A nanobody against the UPF0102 protein XU08_C0002G0095

A glutamate on one strand of the target gave this site its character, lying within reach of both CDR2 and CDR3 of the starting nanobody, with a second glutamate and a hydrophobic patch nearby. The target was the UPF0102 protein XU08_C0002G0095 from Katanobacteria. Every structure, gain, loss and neutral effect described here was computed, not measured.

Target sequence: MDIGSYGENLARKFLEKKGFKLIEKNFKTPRWGEIDLVMRDGDTLVFVEVKTRSGSAAMLYGGPLGSINYHKMKSIQRAAQFFISSKNLNQEAARLDAVSIIVPDTGEPEIEHFPSISKL

Starting binder: EVQLVESGGGLVQPGGSLTLSCAASGFTISGYIMAWYRQAPGKKRELVAFILGSGGIIYMDSVKGRFTISRDNAKNSVYLQMNSLRAEDTAVYYCAAFNRYTGDRSWGQGTLVTVSS

Computed backbone of the complex, before any changes:
């Protein structure tokens, strides 16, 4: 089982319970990688980066957004702009969110949503 | 003042069992990730197990099936049941509380576990 896909599904369901609506999963771009989730929060287009950890990796330092550095943030922003342009959504409000997921060996996962880690 | 106080360490023979306790004061553990770490002489401190605020549990591979972490929020305490102890489990064991927003950790002073014939 791909833990990344599992985490993305958990993040999607979690955000749907908060009223978000899914537009697309795993949107690939030619040069800037993949957008994990594209969703709507009301009228706002929300691009979601999902960070899933398990085992000892779950306790590696880096606060809630851990390994999202400047270059990764820029790559996600460019991928989001590609999506917006390719779908003719240039007039839509948009933002970048993150979801952090810790998958335990047993019991319930820990899910944390971080809205607006970047404006677009 | 935030404090974590470990107890229950001691000398035990290989194959034996011990229960470690960690009493917290100055904060309520119910929303925290709580963990046990250990540090053997001359080695780096390593994670043993943690228990999430949600109640989910993760163990390091070397202790799976032998150790059990638990929490009792009403007593503001975390436990580590250690069974089938081996010489390599000899270490000072530390309780930790983890702020998942900042990554900051609060540590106890440790309790020594010695596994020897």
């Amino acid at each position: 089982m791909d833990i990344g896909s599992y985490g993305e599904n958990l993040a999607r369901k979690f955000l749907e319970k908060k009223g978000f609506k899914l537009i697309e999963k795993n949107f690939k771009t030619p040069r800037w990688g993949e957008i994990d989730l594209v969703m709507r929060d009301g009228d706002t287009l929300v691009f979601v980066e999902v960070k899933t950890r398990s085992g000892s990796a779950a306790m590696l330092y880096g606060g809630p957004l851990g390994s999202i550095n400047y270059h990764k943030m820029k790559s996600i922003q460019r991928a989001a702009q590609f999506f917006i342009s390719s779908k003719n959504l240039n007039q839509e409000a948009a933002r970048l969110d993150a979801v952090s997921i810790i998958v335990p060996d047993t019991g319930e996962p820990e899910i944390e949503h971080f809205p607006s880690i970047s404006k677009l | 003042e935030v404090q974590l106080v470990e107890s229950g360490g001691g000398l035990v023979q290989p194959g034996g069992s011990l229960t470690l306790s960690c009493a917290a004061s100055g904060f309520t553990i119910s929303g925290y990730i709580m963990a046990w770490y250990r540090q053997a002489p001359g080695k780096k401190r390593e994670l043993v197990a943690f228990i999430l605020g949600s109640g989910g549990i993760i163990y390091m591979d070397s202790v799976k099936g032998r150790f059990t972490i638990s929490r009792d929020n009403a007593k503001n305490s975390v436990y580590l049941q250690m069974n089938s102890l081996r010489a390599e489990d000899t270490a000072v064991y530390y309780c930790a509380a983890f702020n998942r927003y900042t990554g900051d950790r609060s540590w106890g002073q440790g309790t020594l576990v010695t596994v020897s014939s």

In the starting model, the binder's CDR2 packed against target Met59, Ile102 and Pro104 and hydrogen-bonded along the stretch from Asp105 to Glu110. From CDR3, Arg100 formed salt bridges with the two target glutamates, Glu110 and Glu112. Each trial made swaps in the best binder so far, called the template.

Trial 1 combined Phe50→Met and Leu52→Phe in CDR2 and was predicted to destabilize the complex. Phe50 had rested on target Met59 and Ile102, and Leu52 on target Ile102, Pro104 and Glu110. The variant could not be placed reliably. Both replacements were hydrophobic, so shape may matter on this patch too.

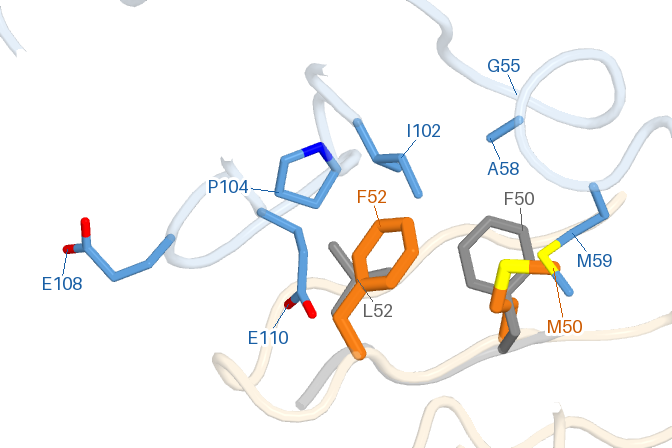
Phe50→Met and Leu52→Phe laid onto the template's pose near target Met59, Ile102 and Pro104, with old side chains gray, new ones orange and target residues blue. In every panel, a dashed line is a polar contact in that particular model; the description keeps to bonds found in a majority of the models.

In trial 2, Gly56→Asn in CDR2 and Arg100→His in CDR3 were expected to reduce affinity. Gly56 had grazed the target loop around Thr106 and Gly107. No dependable pose emerged, but histidine, shorter and mostly uncharged, would probably struggle to replace the arginine's two salt bridges.

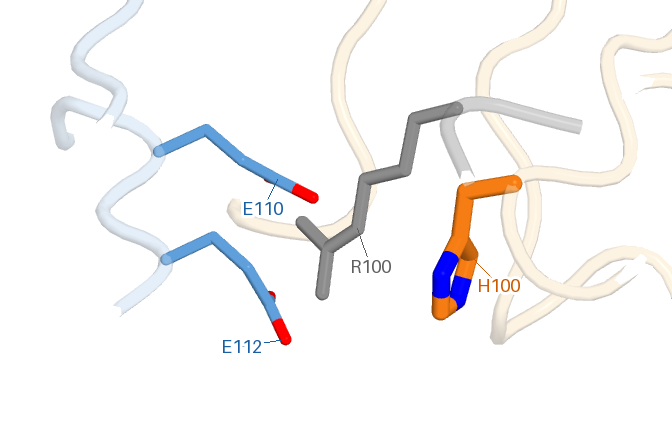
Arg100→His overlaid on the template's pose, beside target Glu110 and Glu112.

Trial 3 paired Ile57→Thr in CDR2 with Arg100→Thr, and predicted affinity fell. Ile57 had bonded to target Asp105 and Thr106 backbone to backbone, which threonine could in principle also do. That made the lost positive charge the likelier cause, although the variant's position was too uncertain to check.

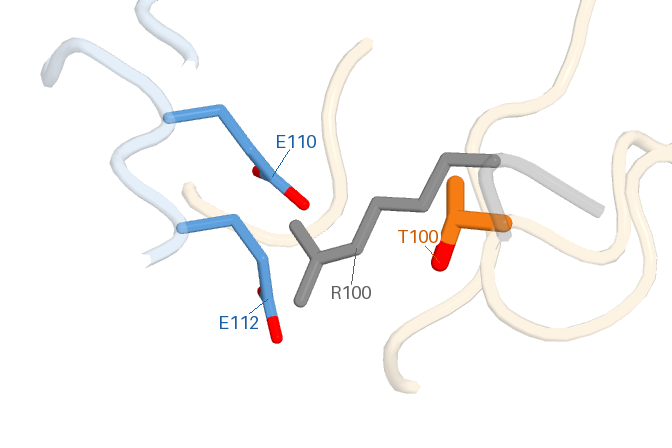
Arg100→Thr in the template's pose, with target Glu110 and Glu112.

Gly56→Asn returned in trial 4 with Tyr101→Leu in CDR3, a pair predicted to destabilize the complex. Tyr101 had packed against target Glu112 and hydrogen-bonded to it. The new contacts were unresolved. Leucine lacks both ring and hydroxyl, and asparagine may have crowded the glycine's niche.

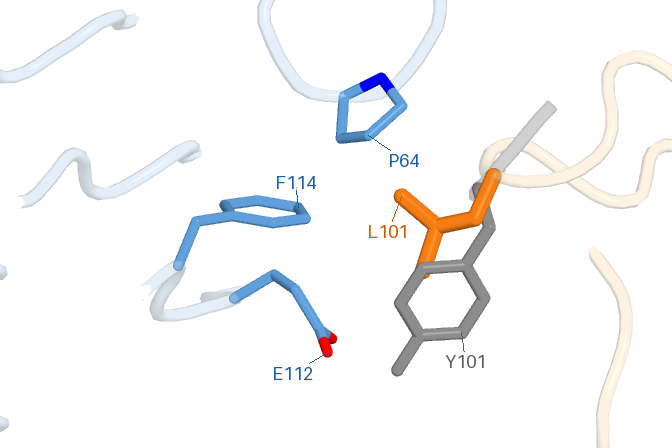
Tyr101→Leu superimposed on the template's pose, near target Pro64, Glu112 and Phe114.

Trial 5 made two CDR3 swaps, Arg100→Ile and Thr102→Pro, and was expected to reduce affinity. Thr102 had made no lasting target contact, and the variant had no trustworthy pose. Isoleucine cannot form the arginine's salt bridges, while proline could have constrained the loop unfavorably.

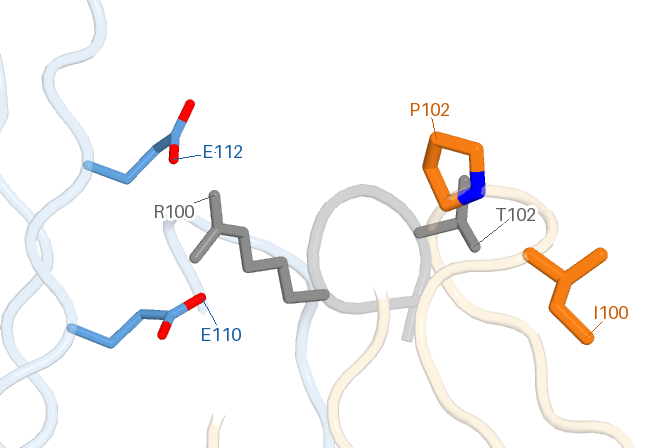
Arg100→Ile and Thr102→Pro laid onto the template's pose, with target Glu110 and Glu112.

For trial 6, Leu52→Ile and Ile58→Leu in CDR2, the prediction was a less stable complex. Both original residues had touched target Pro104, with Ile58 also against target Gly55 and Asp105. The swaps only moved a branch in each side chain, which suggested a close fit, though no reliable model showed what changed.

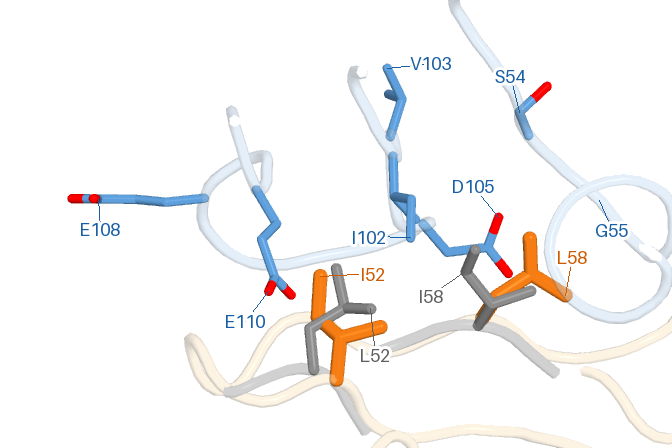
Leu52→Ile and Ile58→Leu among target Gly55, Ile102, Asp105 and Glu110.

Trial 7 introduced Phe98→Tyr and Arg100→Leu in CDR3, which were expected to reduce affinity. Phe98 had leaned on target Met59, and the new side chains could not be located with confidence. A hydroxyl beside methionine or an uncharged residue facing the glutamates could each have been costly.

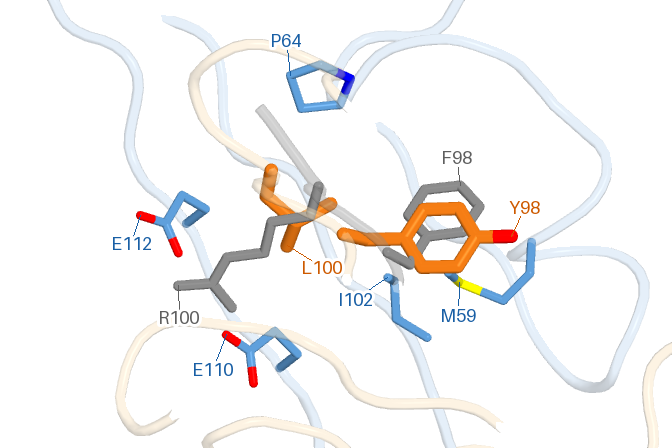
Phe98→Tyr and Arg100→Leu with target Met59, Glu110 and Glu112.

In trial 8, Gly53→Thr in CDR2 and Phe98→Thr in CDR3 were predicted to stabilize the complex. Gly53 had offered target Glu110 only a backbone hydrogen bond. Thr53 kept it and added packing and a side-chain hydrogen bond, a natural role for a hydroxyl beside a carboxylate. Thr98 still touched target Met59, while binder Arg100 stopped packing against Glu110. The extra bond plausibly helped, but neither swap was tested alone. Both entered the template.

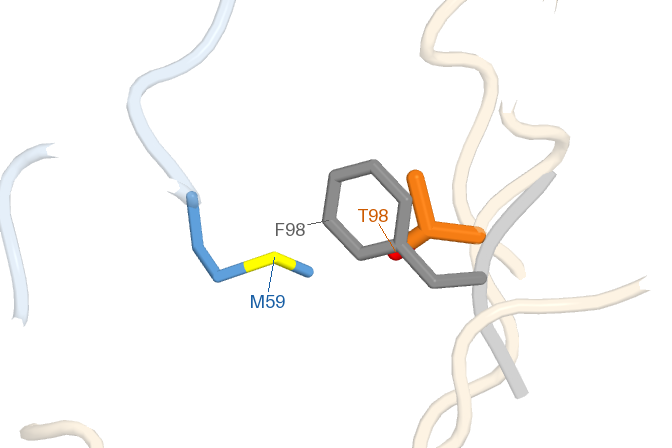
Phe98→Thr beside target Met59.

Trial 9 tried Phe50→His and Thr53→Lys, and was expected to reduce affinity sharply. In this template Phe50 covered target Ala58, Met59 and Ile102. The variant found no convincing pose. Histidine may have been too polar for that patch, and lysine, despite its complementary charge, too long to reproduce threonine's hold on target Glu110.

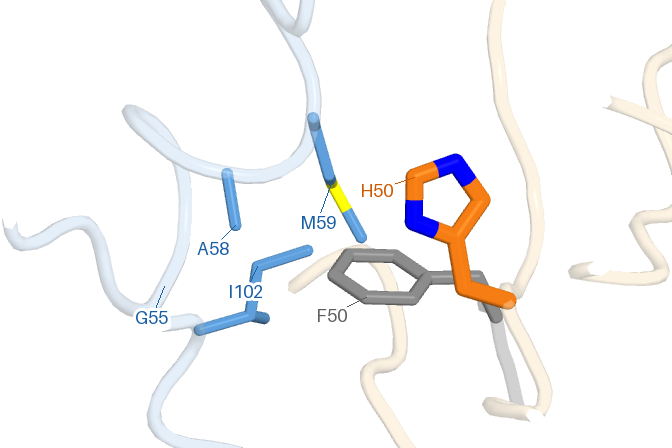
Phe50→His near target Ala58, Met59 and Ile102.

Leu52→Ile and the CDR3 swap Gly103→Arg, in trial 10, were predicted to destabilize the complex. Gly103 had only brushed target Gly63 and Pro64, whereas arginine bonded to the backbone of target Ala58 and Leu60 and packed against Tyr61 and Gly63. Binder Ser54 and Met60 also gained contacts. However, Ile52 lost target Pro104, binder Phe50 lost target Ile102, and binder Arg105 lost its bond to target Met59. These losses apparently outweighed the gains.

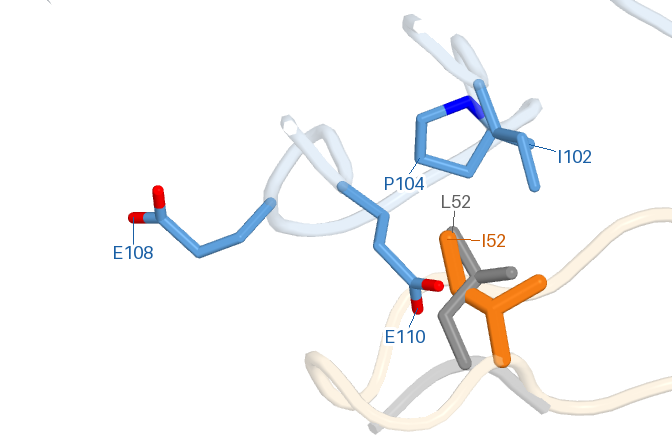
Leu52→Ile with target Ile102, Pro104 and Glu110.

Trial 11, Ile33→Met in CDR1 with Tyr101→His, left predicted affinity essentially unchanged. Methionine traded target Met59 for Tyr61 and Ile102 while keeping Glu110, and histidine hydrogen-bonded to target Glu112 where tyrosine had packed. The backbone of binder Arg100 gained a bond to target Tyr61, but Phe50 and Thr98 lost target Ile102 and Met59, respectively. The exchanges seemed to cancel, and the template was kept.

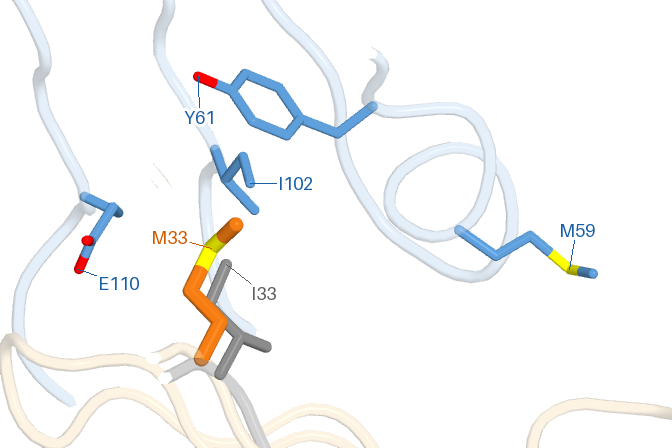
Ile33→Met among target Met59, Tyr61, Ile102 and Glu110.

In trial 12, Gly56→Ser and Tyr101→Asp were predicted to destabilize the complex severely. No reliable contacts could be assigned. Aspartate would put a negative charge where tyrosine had lain against target Glu112, making repulsion a reasonable guess, and serine may have fitted poorly beside the target loop.

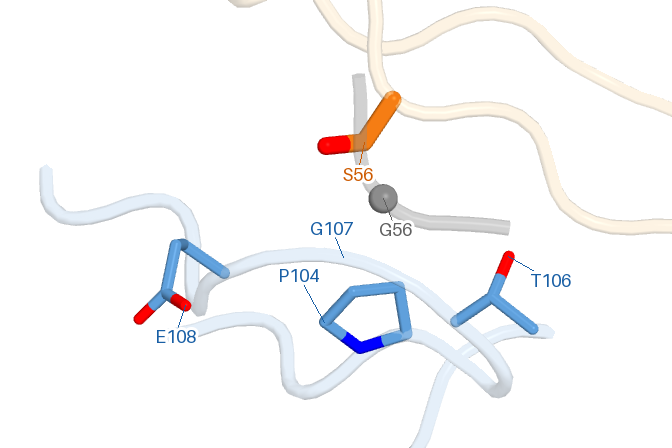
Gly56→Ser beside target Pro104, Thr106, Gly107 and Glu108.

Trial 13 brought Leu52→Tyr and Thr102→Asp, with a large expected reduction in affinity. The pose was again uncertain. Tyrosine may have been too bulky for leucine's place among target Ile102, Pro104 and Glu110. Thr102 had merely skimmed target Gly63 and Pro64, but aspartate added negative charge to a loop facing an acidic strand.

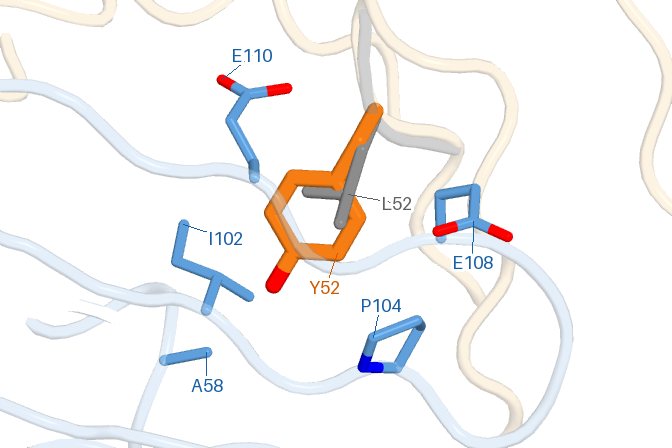
Leu52→Tyr overlaid on the template's pose, near target Ile102, Pro104 and Glu110.

Tyr101→Phe and Gly103→Tyr, in trial 14, were expected to enhance affinity greatly. Phe101 kept the packing against target Glu112 without a hydroxyl, and binder Arg100 now packed there too. Tyr103 lay across target Leu60, Gly63 and Pro64, a loop that glycine had hardly reached. Covering it with a broad ring was the likeliest benefit, though the two effects could not be separated. Both swaps were carried forward.

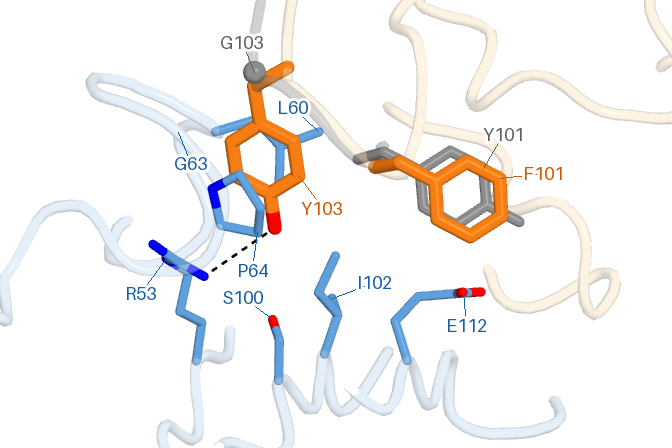
Tyr101→Phe and Gly103→Tyr with target Leu60, Gly63, Pro64 and Glu112.

Trial 15 combined Thr53→Lys with Tyr103→Phe and was predicted to destabilize the complex strongly. Lys53 retained only the backbone bond to target Glu110. Phe103 stayed on target Gly63 and Pro64 but exchanged Leu60 for Met59 and Ile102, while binder Ile58 and Phe101 picked up target Ser56 and Phe114, respectively. Both Lys53 variants fared much worse, which pointed toward the missing threonine without excluding a role for tyrosine's hydroxyl.

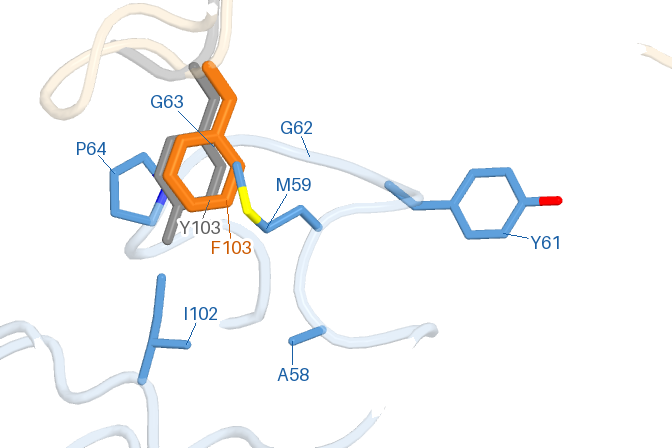
Tyr103→Phe near target Met59, Gly63, Pro64 and Ile102.

With Arg100→Lys and Phe101→Met, trial 16 was expected to reduce affinity. Lysine preserved the packing and salt bridge at target Glu112, and methionine kept that glutamate while adding target Phe114. The contacts did not explain the decline.

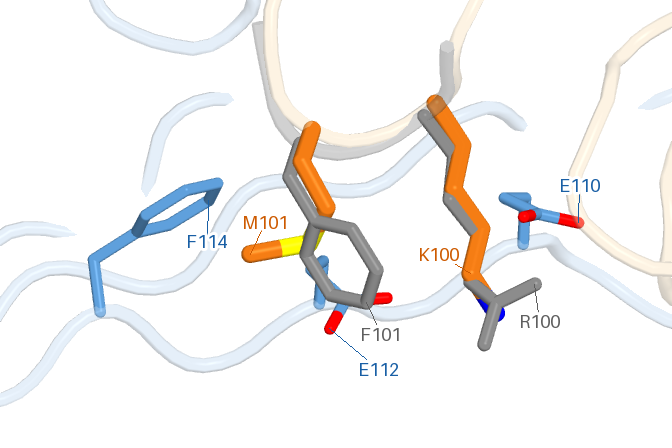
Arg100→Lys and Phe101→Met beside target Glu110, Glu112 and Phe114.

The best design overall was that of trial 14, carrying Gly53→Thr, Phe98→Thr, Tyr101→Phe and Gly103→Tyr. Its predicted affinity was far better than that of the start, and its interface was modelled with moderate confidence.

Final binder: EVQLVESGGGLVQPGGSLTLSCAASGFTISGYIMAWYRQAPGKKRELVAFILTSGGIIYMDSVKGRFTISRDNAKNSVYLQMNSLRAEDTAVYYCAATNRFTYDRSWGQGTLVTVSS

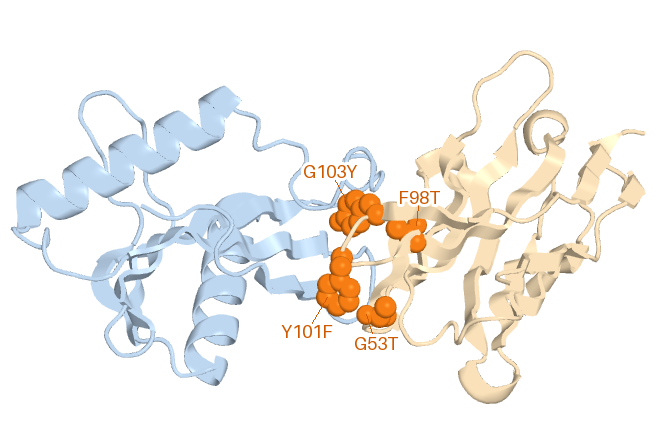
The final complex, with the target pale blue, the binder pale orange and side chains that differ from the start as orange spheres.

Against this target, the predictions favored a small hydrogen-bonding threonine at binder position 53 for target Glu110, arginine at 100 and an aromatic ring at 101 for target Glu112, and tyrosine at 103 over target Leu60, Gly63 and Pro64. They also favored keeping binder Phe50 and Leu52 on the hydrophobic patch, Ile58 against target Pro104, and glycine at 56, while threonine sufficed at 98. Hydrogen bonds from binder Ser54 and the backbones of Ile57 and Tyr59, plus a salt bridge from Lys64, held the target loop around Asp105.

The predictions disfavored lysine at 53, replacement of Arg100, acidic residues at 101 or 102, and reshaping of CDR2's hydrophobic side chains, even between leucine and isoleucine. Because swaps always came in pairs, each preference remained an inference, firmest where different pairings agreed.